# Antibody substitutions against a GNAT family acetyltransferase

A helical glutamate near the target's amino terminus lies where the antibody's heavy and light chains meet, offering both a charged tip and a short nonpolar stem. The target is a GNAT family acetyltransferase from Bacillota, and the binder is an antibody Fv.

Target sequence: MISPEIIHVNYIKKEAQTGSYCGMRYRLSKGKNEEGDCMDVTIWPEPFCFVKTPAEQKTTKQFSLTQEGCLEAVAWLNEQHKKGSYR

Starting design: VH: QVQLQQSGPRLVRPSQTLSLTCAISGDSVGAAFTLWSWIRQSPSRGLEWLGRTYYFLKWINDYAVSVKSRITVNPDTSRNQFTLQLNSVTPEDTALYYCARRRLGDGDEVILAFDYWGQGTLVTVSS VL: QSALTQPASVSGSPGQSITISCTGTSSDIGSGNYVNWYQQHPDKAPKVLLYETSKRPSGVSSRFSGSKSGNTASLTISGLQAEDQADYHCSSAASNGDEVFGGGTKLTVL

Co-folded model of the target and the binder:
Amino acid sequence: MISPEIIHVNYIKKEAQTGSYCGMRYRLSKGKNEEGDCMDVTIWPEPFCFVKTPAEQKTTKQFSLTQEGCLEAVAWLNEQHKKGSYR
Amino acid sequence: QVQLQQSGPRLVRPSQTLSLTCAISGDSVGAAFTLWSWIRQSPSRGLEWLGRTYYFLKWINDYAVSVKSRITVNPDTSRNQFTLQLNSVTPEDTALYYCARRRLGDGDEVILAFDYWGQGTLVTVSS
Amino acid sequence: QSALTQPASVSGSPGQSITISCTGTSSDIGSGNYVNWYQQHPDKAPKVLLYETSKRPSGVSSRFSGSKSGNTASLTISGLQAEDQADYHCSSAASNGDEVFGGGTKLTVL
Repeated sequence: MISPEIIHVNYIKKEAQTGSYCGMRYRLSKGKNEEGDCMDVTIWPEPFCFVKTPAEQKTTKQFSLTQEGCLEAVAWLNEQHKKGSYR
Repeated sequence: QVQLQQSGPRLVRPSQTLSLTCAISGDSVGAAFTLWSWIRQSPSRGLEWLGRTYYFLKWINDYAVSVKSRITVNPDTSRNQFTLQLNSVTPEDTALYYCARRRLGDGDEVILAFDYWGQGTLVTVSS
Repeated sequence: QSALTQPASVSGSPGQSITISCTGTSSDIGSGNYVNWYQQHPDKAPKVLLYETSKRPSGVSSRFSGSKSGNTASLTISGLQAEDQADYHCSSAASNGDEVFGGGTKLTVL
């Protein structure tokens, strides 16, 4: 499972964090919504990087840009991996 | 000042269950953004993370792949402690066992590492 | 078997600089994951030396510095002193969610 230790709120405030887990790729980045800054979490299937992957293969959900939001994102990523057809 | 105090038997027979306890003072086992881990050390394998427990909306456990089928880590909020159970032990499980705290956080003052360790318990698995 | 590779031993004379390497893969250190370093004196628990690859906790001398490049992290100790004689461990997170450690490096001060 994806660990809370590898997702760093202070890193994401400065630049995007990417990774992969058993066929699922993910990217956490600073985004915006009606309330201000947030964290965008995008998933897509391998093998291509974020830029090369078509938009229709990406799923994005927003979380608060806080340590609590990072824990919620970890839970969501692990649920998406379990539900999806990944390795 | 956080302190982790370990207890448990030092000799366990093969095929039995290794059980250790880590009592916490100066912090809470249910504290937000805090991971409670067991780590062991042997001359042949060095430091080896075994697993953790933490609270976020519910109690969550993560276990190392190498021991996942045999390990349980349980929090006890009433005694402010957490425990290790390792089933079906063999002599390969002989090691110095530590409990340790790891913080998560978004402040510069938070040390994002295992910042407090118990004193260690040498457990021998032998007939 | 450690997931991260460290030299088994390193030695140096007082006043010298030494470097201890910690090599992983593109799935841990190479994917941008932070590296932590621990110092362990005999019969003591490990103690945080560096975290987030290069940050020092309060009370850790500026003689200790850390960096990483590609799949390899480095701990550098400048102005080597007798009390630096200890075991040194690196750690990072693996892609499977495990915390992983190097095999440890014994530093001998000559």

All structures and binding effects described here are predicted, not measured. Binder residues are marked HC (heavy chain) or LC (light chain) and numbered sequentially along each chain; unmarked residues are the target's.

At the start, that glutamate, E5, forms salt bridges with HC R52 and HC R102, touches HC L35 and lies close to LC E99. Its helical neighbours P4 and I6 meet HC Y54 and LC A93, while H8, in a loop, meets LC Y34. HC F33 and HC F56 cover a second helical patch made of Q67, E68, L71 and E72.

## HC R102->F / LC E99->L

The binder bearing HC R102->F / LC E99->L is predicted to far outperform the starting design. In CDR-H3, phenylalanine gives up arginine's salt bridge but still rests against target E5. In CDR-L3, leucine replaces a like charge near E5 with nonpolar contact. HC L112 also gains contact with H8, and LC S31 with T18 and G19.

Relief of repulsion and a better fit around E5 are plausible reasons, though neither substitution can be credited alone. Both carry forward in the best design so far.

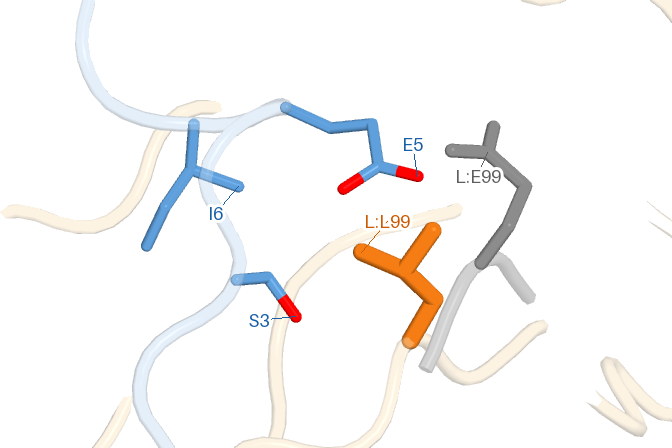
LC E99->L is shown with the old side chain in gray, the new one in orange, and target S3, E5 and I6 in blue. The close-ups each come from a single predicted structure, whose polar contacts are dashed; the text goes by what most predictions agree on, which may be fewer bonds.

## HC Y54->W / LC Y34->N

The HC Y54->W / LC Y34->N variant, set against the best design so far, is a much weaker predicted binder. The larger ring in CDR-H2 keeps target P4 and reaches L71, while asparagine in CDR-L1 keeps H8 but loses I6. HC L35 loses P4, and HC R52 its hydrogen bond to S3. Tryptophan may crowd these neighbours, but the two substitutions' effects cannot be separated. Neither is kept.

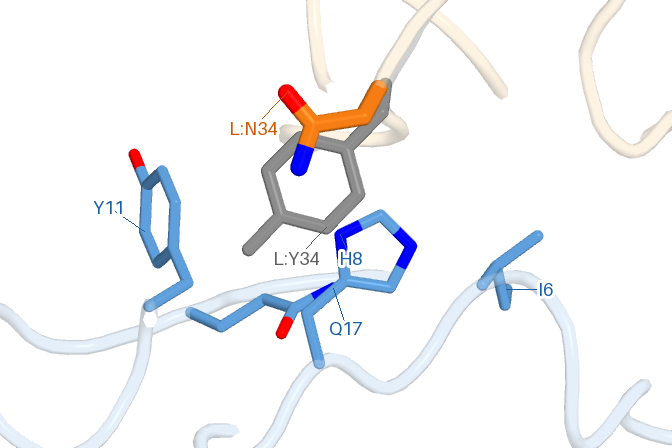
LC Y34->N is shown beside target I6, H8, Y11 and Q17.

## HC F102->L

Against the target, HC F102->L makes for a worse predicted binder. Leucine still touches target E5, but HC R52 no longer packs against that glutamate, and LC S31 loses T18 and G19. A broad aromatic ring may support the surrounding contacts better than a smaller aliphatic group. Phenylalanine stays.

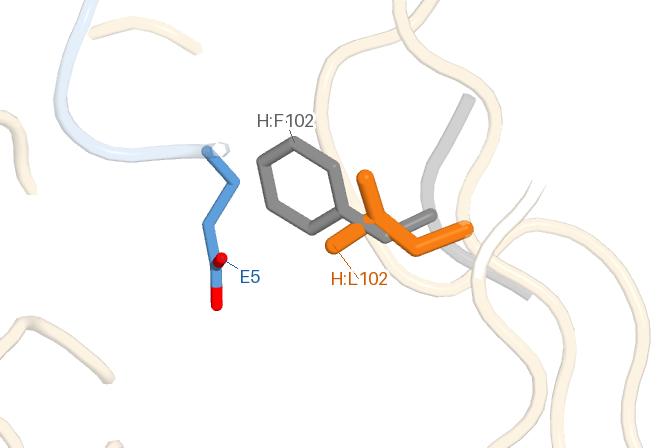
HC F102->L is shown with target E5.

## HC F102->I

If HC F102->I is made, the binder is expected to bind much worse. Isoleucine also retains contact with target E5 at the cost of HC R52's packing there. The contacts do not explain why it fares worse than leucine, although branching next to the backbone may fit this position poorly. The candidate is set aside.

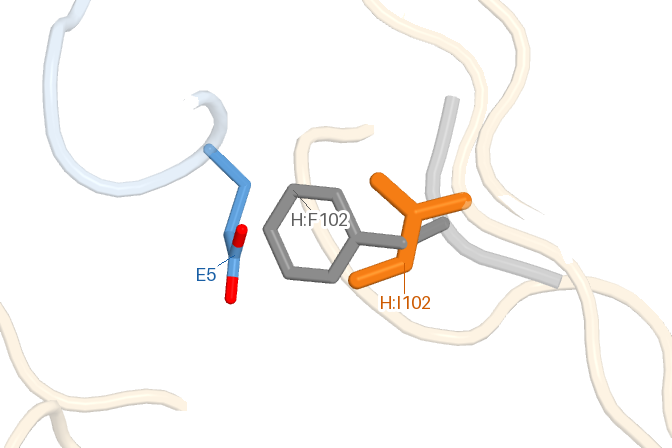
HC F102->I is drawn next to target E5.

## HC R52->N

The binder bearing HC R52->N falls far short of the best design so far in predicted binding. This CDR-H2 arginine hydrogen-bonds to target S3, lies against P4 and E5, and pairs with the charge of E5. Asparagine hydrogen-bonds to S3 and E5, but the salt bridge disappears and the pose shifts, separating HC D106 from N10 and K13.

New hydrogen bonds to E5 from HC S37 and HC W49 apparently cannot replace a positive partner. Arginine is retained.

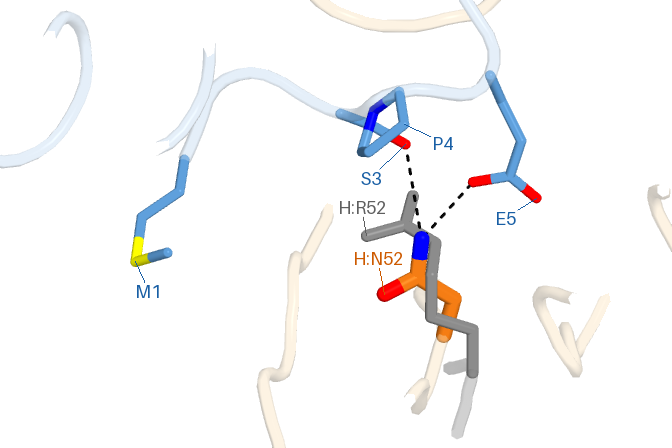
HC R52->N is shown among target M1, S3, P4 and E5.

## HC Y54->F

The HC Y54->F variant is computed to be roughly equivalent to the best design so far. Either ring lies against target P4, suggesting that the aromatic face matters more than the hydroxyl. A backbone hydrogen bond from LC G97 to S3 is lost without evident cost. With no gain, tyrosine stays.

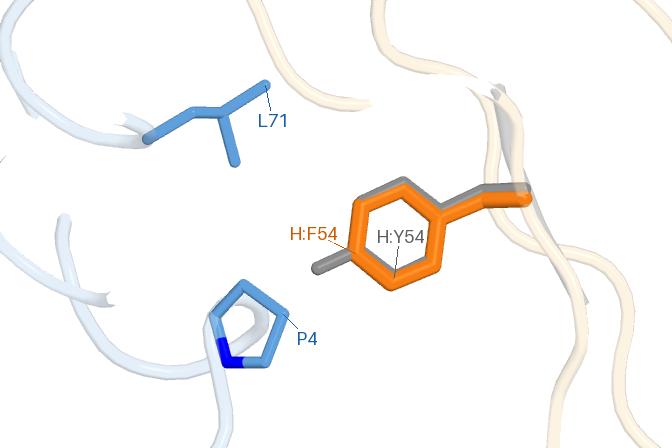
HC Y54->F is shown with target P4 and L71.

## HC L112->N

HC L112->N makes for a much worse binder in the predictions. Both side chains at this CDR-H3 position touch target H8, but with asparagine, light-chain contacts to I6, Y11 and G19 disappear. A polar amide is costly to bury without hydrogen-bond partners, which may make it a poor replacement for leucine against the histidine ring. Leucine remains.

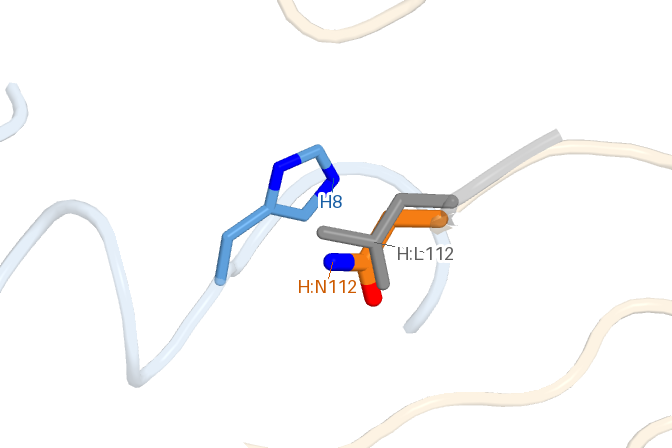
HC L112->N is drawn beside target H8.

## LC E52->I

With LC E52->I, the binder is expected to bind far worse. The CDR-L2 glutamate hydrogen-bonds to target H8 and rests against H8 and Y11. An isoleucine side chain cannot make that bond, a plausible cause, but the variant cannot be placed reliably on the target, so its contacts are unknown. It is not kept.

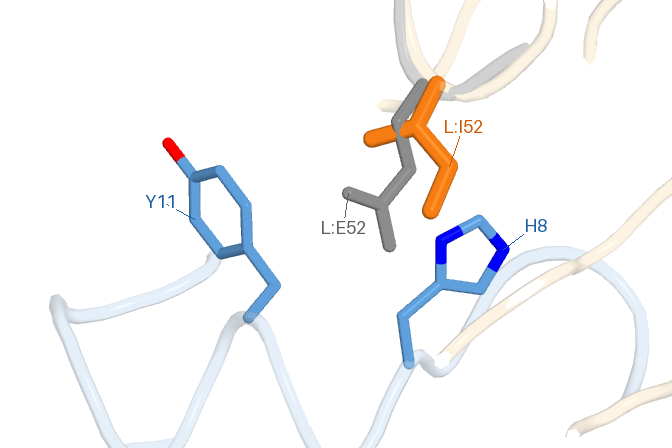
LC E52->I is shown near target H8 and Y11, with the variant laid onto the earlier design's pose.

## HC F102->V

The binder bearing HC F102->V is predicted to underperform the best design so far by a wide margin. Valine only grazes target E5, HC R52 loses its packing there, and LC G97 loses its hydrogen bond to S3. Together with leucine and isoleucine, this suggests that hydrophobicity is insufficient without the ring's size and shape. Phenylalanine again stays.

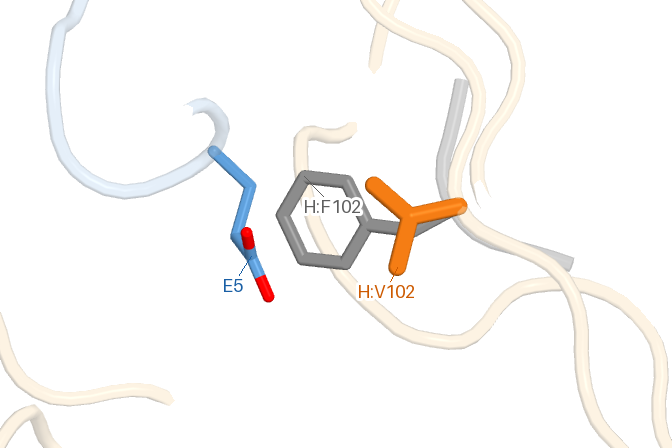
HC F102->V is shown alongside target E5.

## HC F102->K / LC Y34->T

Set against the best design so far, the HC F102->K / LC Y34->T variant is a much weaker modelled binder. Lysine keeps contact with target E5 and adds a salt bridge, while threonine gives up I6 and hydrogen-bonds to H8. Packing is lost between HC R52 and E5, LC S31 and G19, and LC E52 and Y11. The new polar bonds may not repay those losses and the cost of shedding water. The pair is rejected.

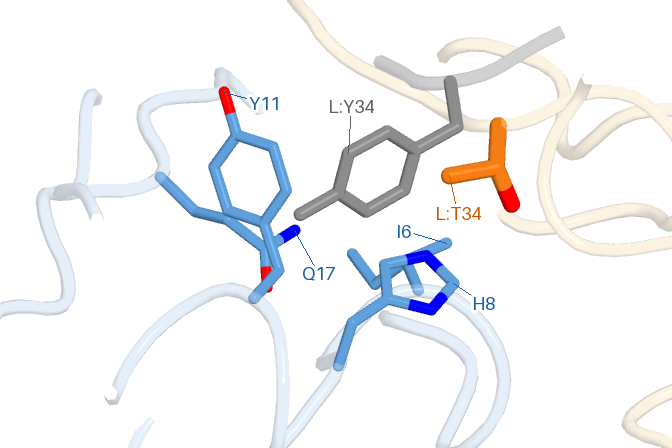
LC Y34->T is drawn with target I6, H8, Y11 and Q17.

## HC L112->T / LC L99->Y

Against the target, HC L112->T / LC L99->Y makes for a worse predicted binder. Threonine loses leucine's steady contact with target H8, while tyrosine maintains contact with E5. LC N33 gains I6 and Q17, but heavy-chain contacts with P4, E5 and N10 thin out. Less cover over H8, extra bulk near E5, or both could be responsible. Neither substitution carries forward.

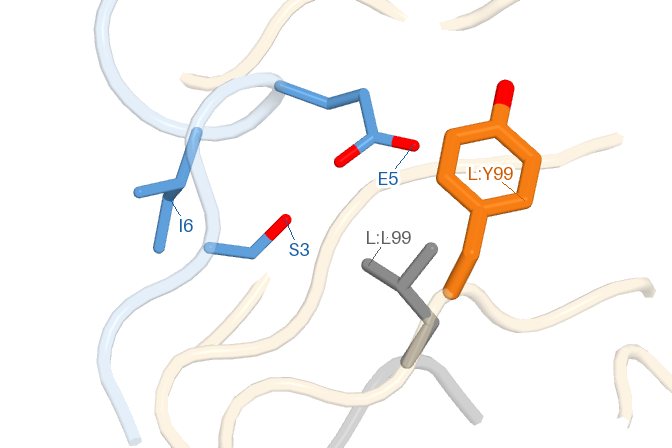
LC L99->Y is shown beside target S3, E5 and I6.

## LC Y34->T

If LC Y34->T is made alone, the binder is predicted to bind better. Tyrosine lies against target I6 and H8, whereas threonine only brushes I6, H8, Y11 and Q17, so the contacts do not explain the gain. This candidate becomes the best design so far.

The result also points to lysine as the likely liability in HC F102->K / LC Y34->T, despite its salt bridge. A paired change can conceal a useful substitution.

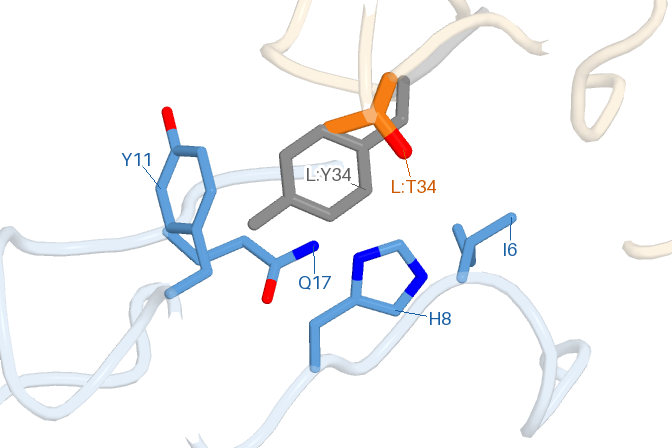
LC Y34->T is shown among target I6, H8, Y11 and Q17.

## HC L57->K

The binder bearing HC L57->K is predicted to outperform the best design so far. Leucine at this CDR-H2 position has no consistent target partner, but lysine forms a salt bridge with E72, while HC D62 loses contact with M1. The gain plausibly comes from complementing the acidic helix using a previously idle position. The substitution joins the best design so far.

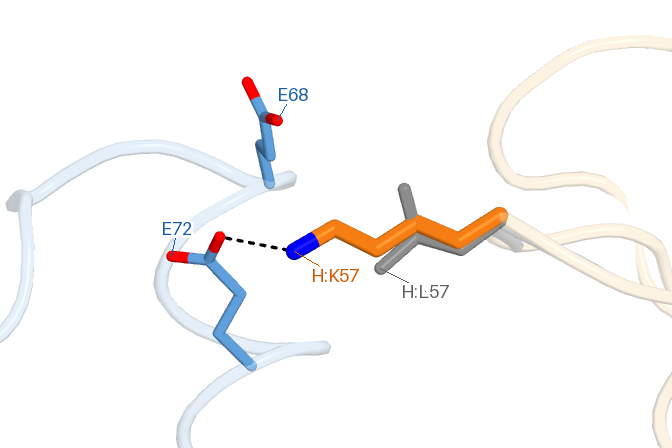
HC L57->K is shown with target E68 and E72.

## HC L35->Y / LC D98->R

The HC L35->Y / LC D98->R variant is computed to be a far weaker binder than the best design so far. Beforehand, the CDR-H1 leucine sits against target P4 and E5, and the CDR-L3 aspartate skims M1 and S3. The variant has no dependable pose, so crowding by tyrosine and disruption from the charge reversal remain guesses. Both substitutions are discarded.

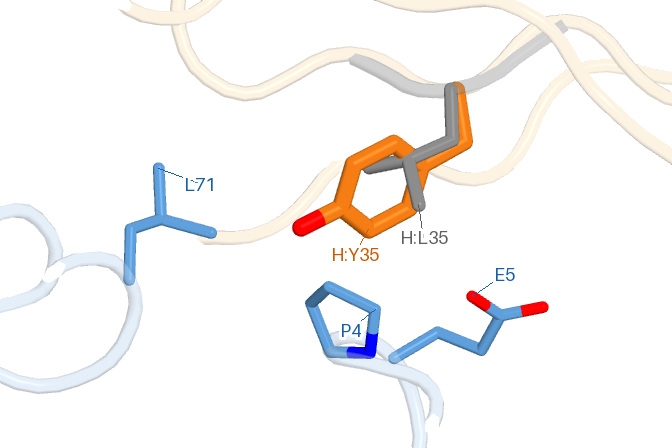
HC L35->Y is drawn near target P4, E5 and L71.

## HC F102->R / LC D98->T

HC F102->R / LC D98->T makes for a much worse predicted binder. Arginine restores its original salt bridge with target E5, and threonine keeps only a faint touch on M1. HC R52 loses its packing against S3 and E5, and LC S31 its hydrogen bond to T18. As with lysine, a second positive group may interfere with HC R52, though this pair does not isolate that effect. Neither is kept.

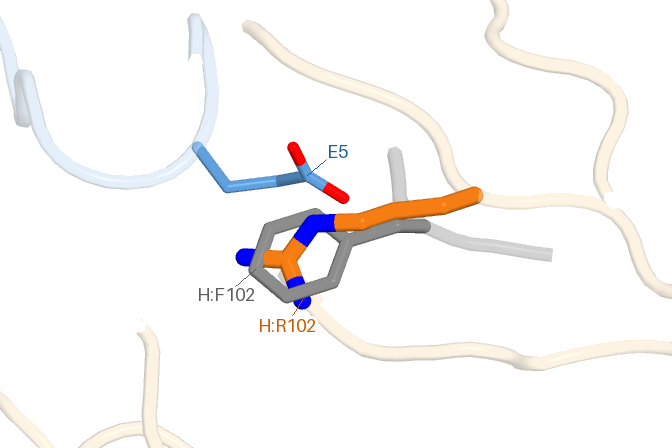
HC F102->R is shown next to target E5.

## LC N96->M

If LC N96->M is made, the binder is expected to bind worse. The CDR-L3 asparagine lightly touches target M1, Y21 and C22; methionine grazes only M1 and Y21. Some packing is gained elsewhere and some lost, and LC S31 loses its hydrogen bond to the S20 backbone. The longer side chain may disturb its neighbours without finding a pocket. Asparagine stays.

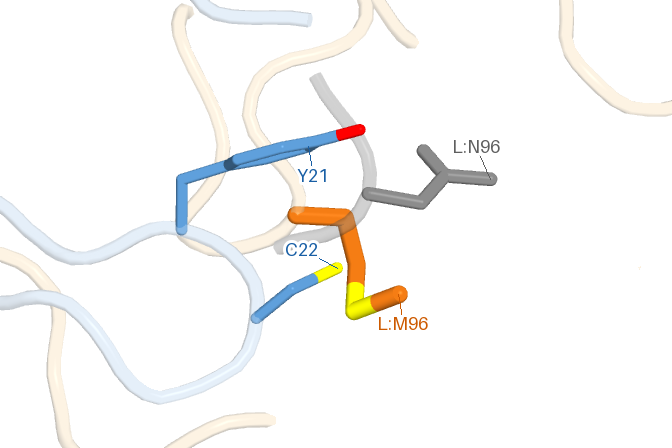
LC N96->M is shown beside target Y21 and C22.

## LC S95->L

The binder bearing LC S95->L is predicted to underperform the best design so far. With serine, the CDR-L3 backbone hydrogen-bonds to the backbone of target C22. Leucine leaves only glancing contacts with S20, Y21 and C22, and LC S31 again loses its bond to S20. A small side chain probably lets the two backbones approach closely, so the larger one fits less well. Serine is retained.

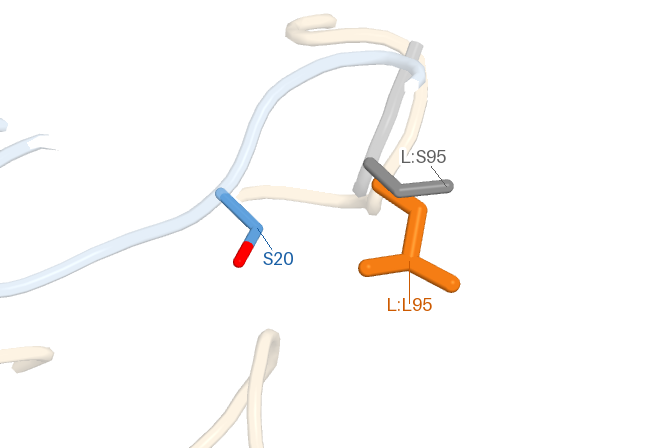
LC S95->L is drawn with target S20.

## The final design and what the target wants

The overall best design carries HC L57->K / HC R102->F / LC Y34->T / LC E99->L. It is predicted to bind far better than the start, and its interface is modelled with confidence.

Final design: VH: QVQLQQSGPRLVRPSQTLSLTCAISGDSVGAAFTLWSWIRQSPSRGLEWLGRTYYFKKWINDYAVSVKSRITVNPDTSRNQFTLQLNSVTPEDTALYYCARFRLGDGDEVILAFDYWGQGTLVTVSS VL: QSALTQPASVSGSPGQSITISCTGTSSDIGSGNTVNWYQQHPDKAPKVLLYETSKRPSGVSSRFSGSKSGNTASLTISGLQAEDQADYHCSSAASNGDLVFGGGTKLTVL

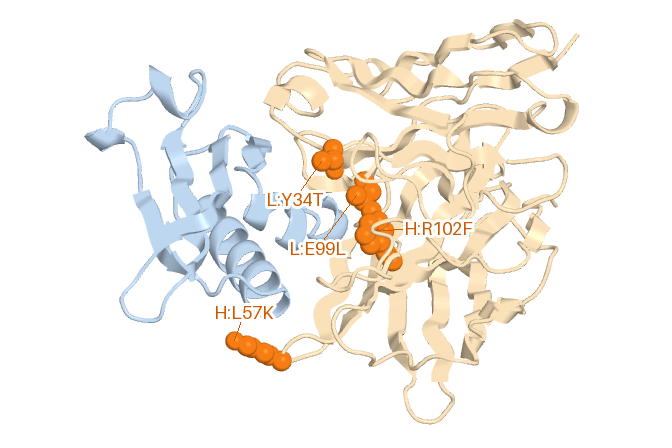
The final complex is shown with the target in pale blue, the binder in pale orange, and side chains that differ from the start as orange spheres.

Around target E5, the predictions favor one positive partner, HC R52, within a nonpolar surround: an aromatic ring at HC 102 and leucines at HC 35 and LC 99. Against P4, tyrosine and phenylalanine serve about equally at HC 54. Around H8, they favor nonpolar HC L112, hydrogen-bonding LC E52, and threonine over tyrosine at LC 34.

On the second helical patch, HC F33 and HC F56 supply aromatic contact, though neither is varied here, and lysine at HC 57 complements E72. Small residues at LC S31 and LC S95 make hydrogen bonds along the target stretch from T18 to C22.

The predictions disfavor aliphatic or positive side chains at HC 102, asparagine at HC 52 or HC 112, and hydrophobic replacements at LC 52, LC 95 or LC 96. They favor an added salt bridge where it uses an idle position, but not where it displaces a well-fitting ring.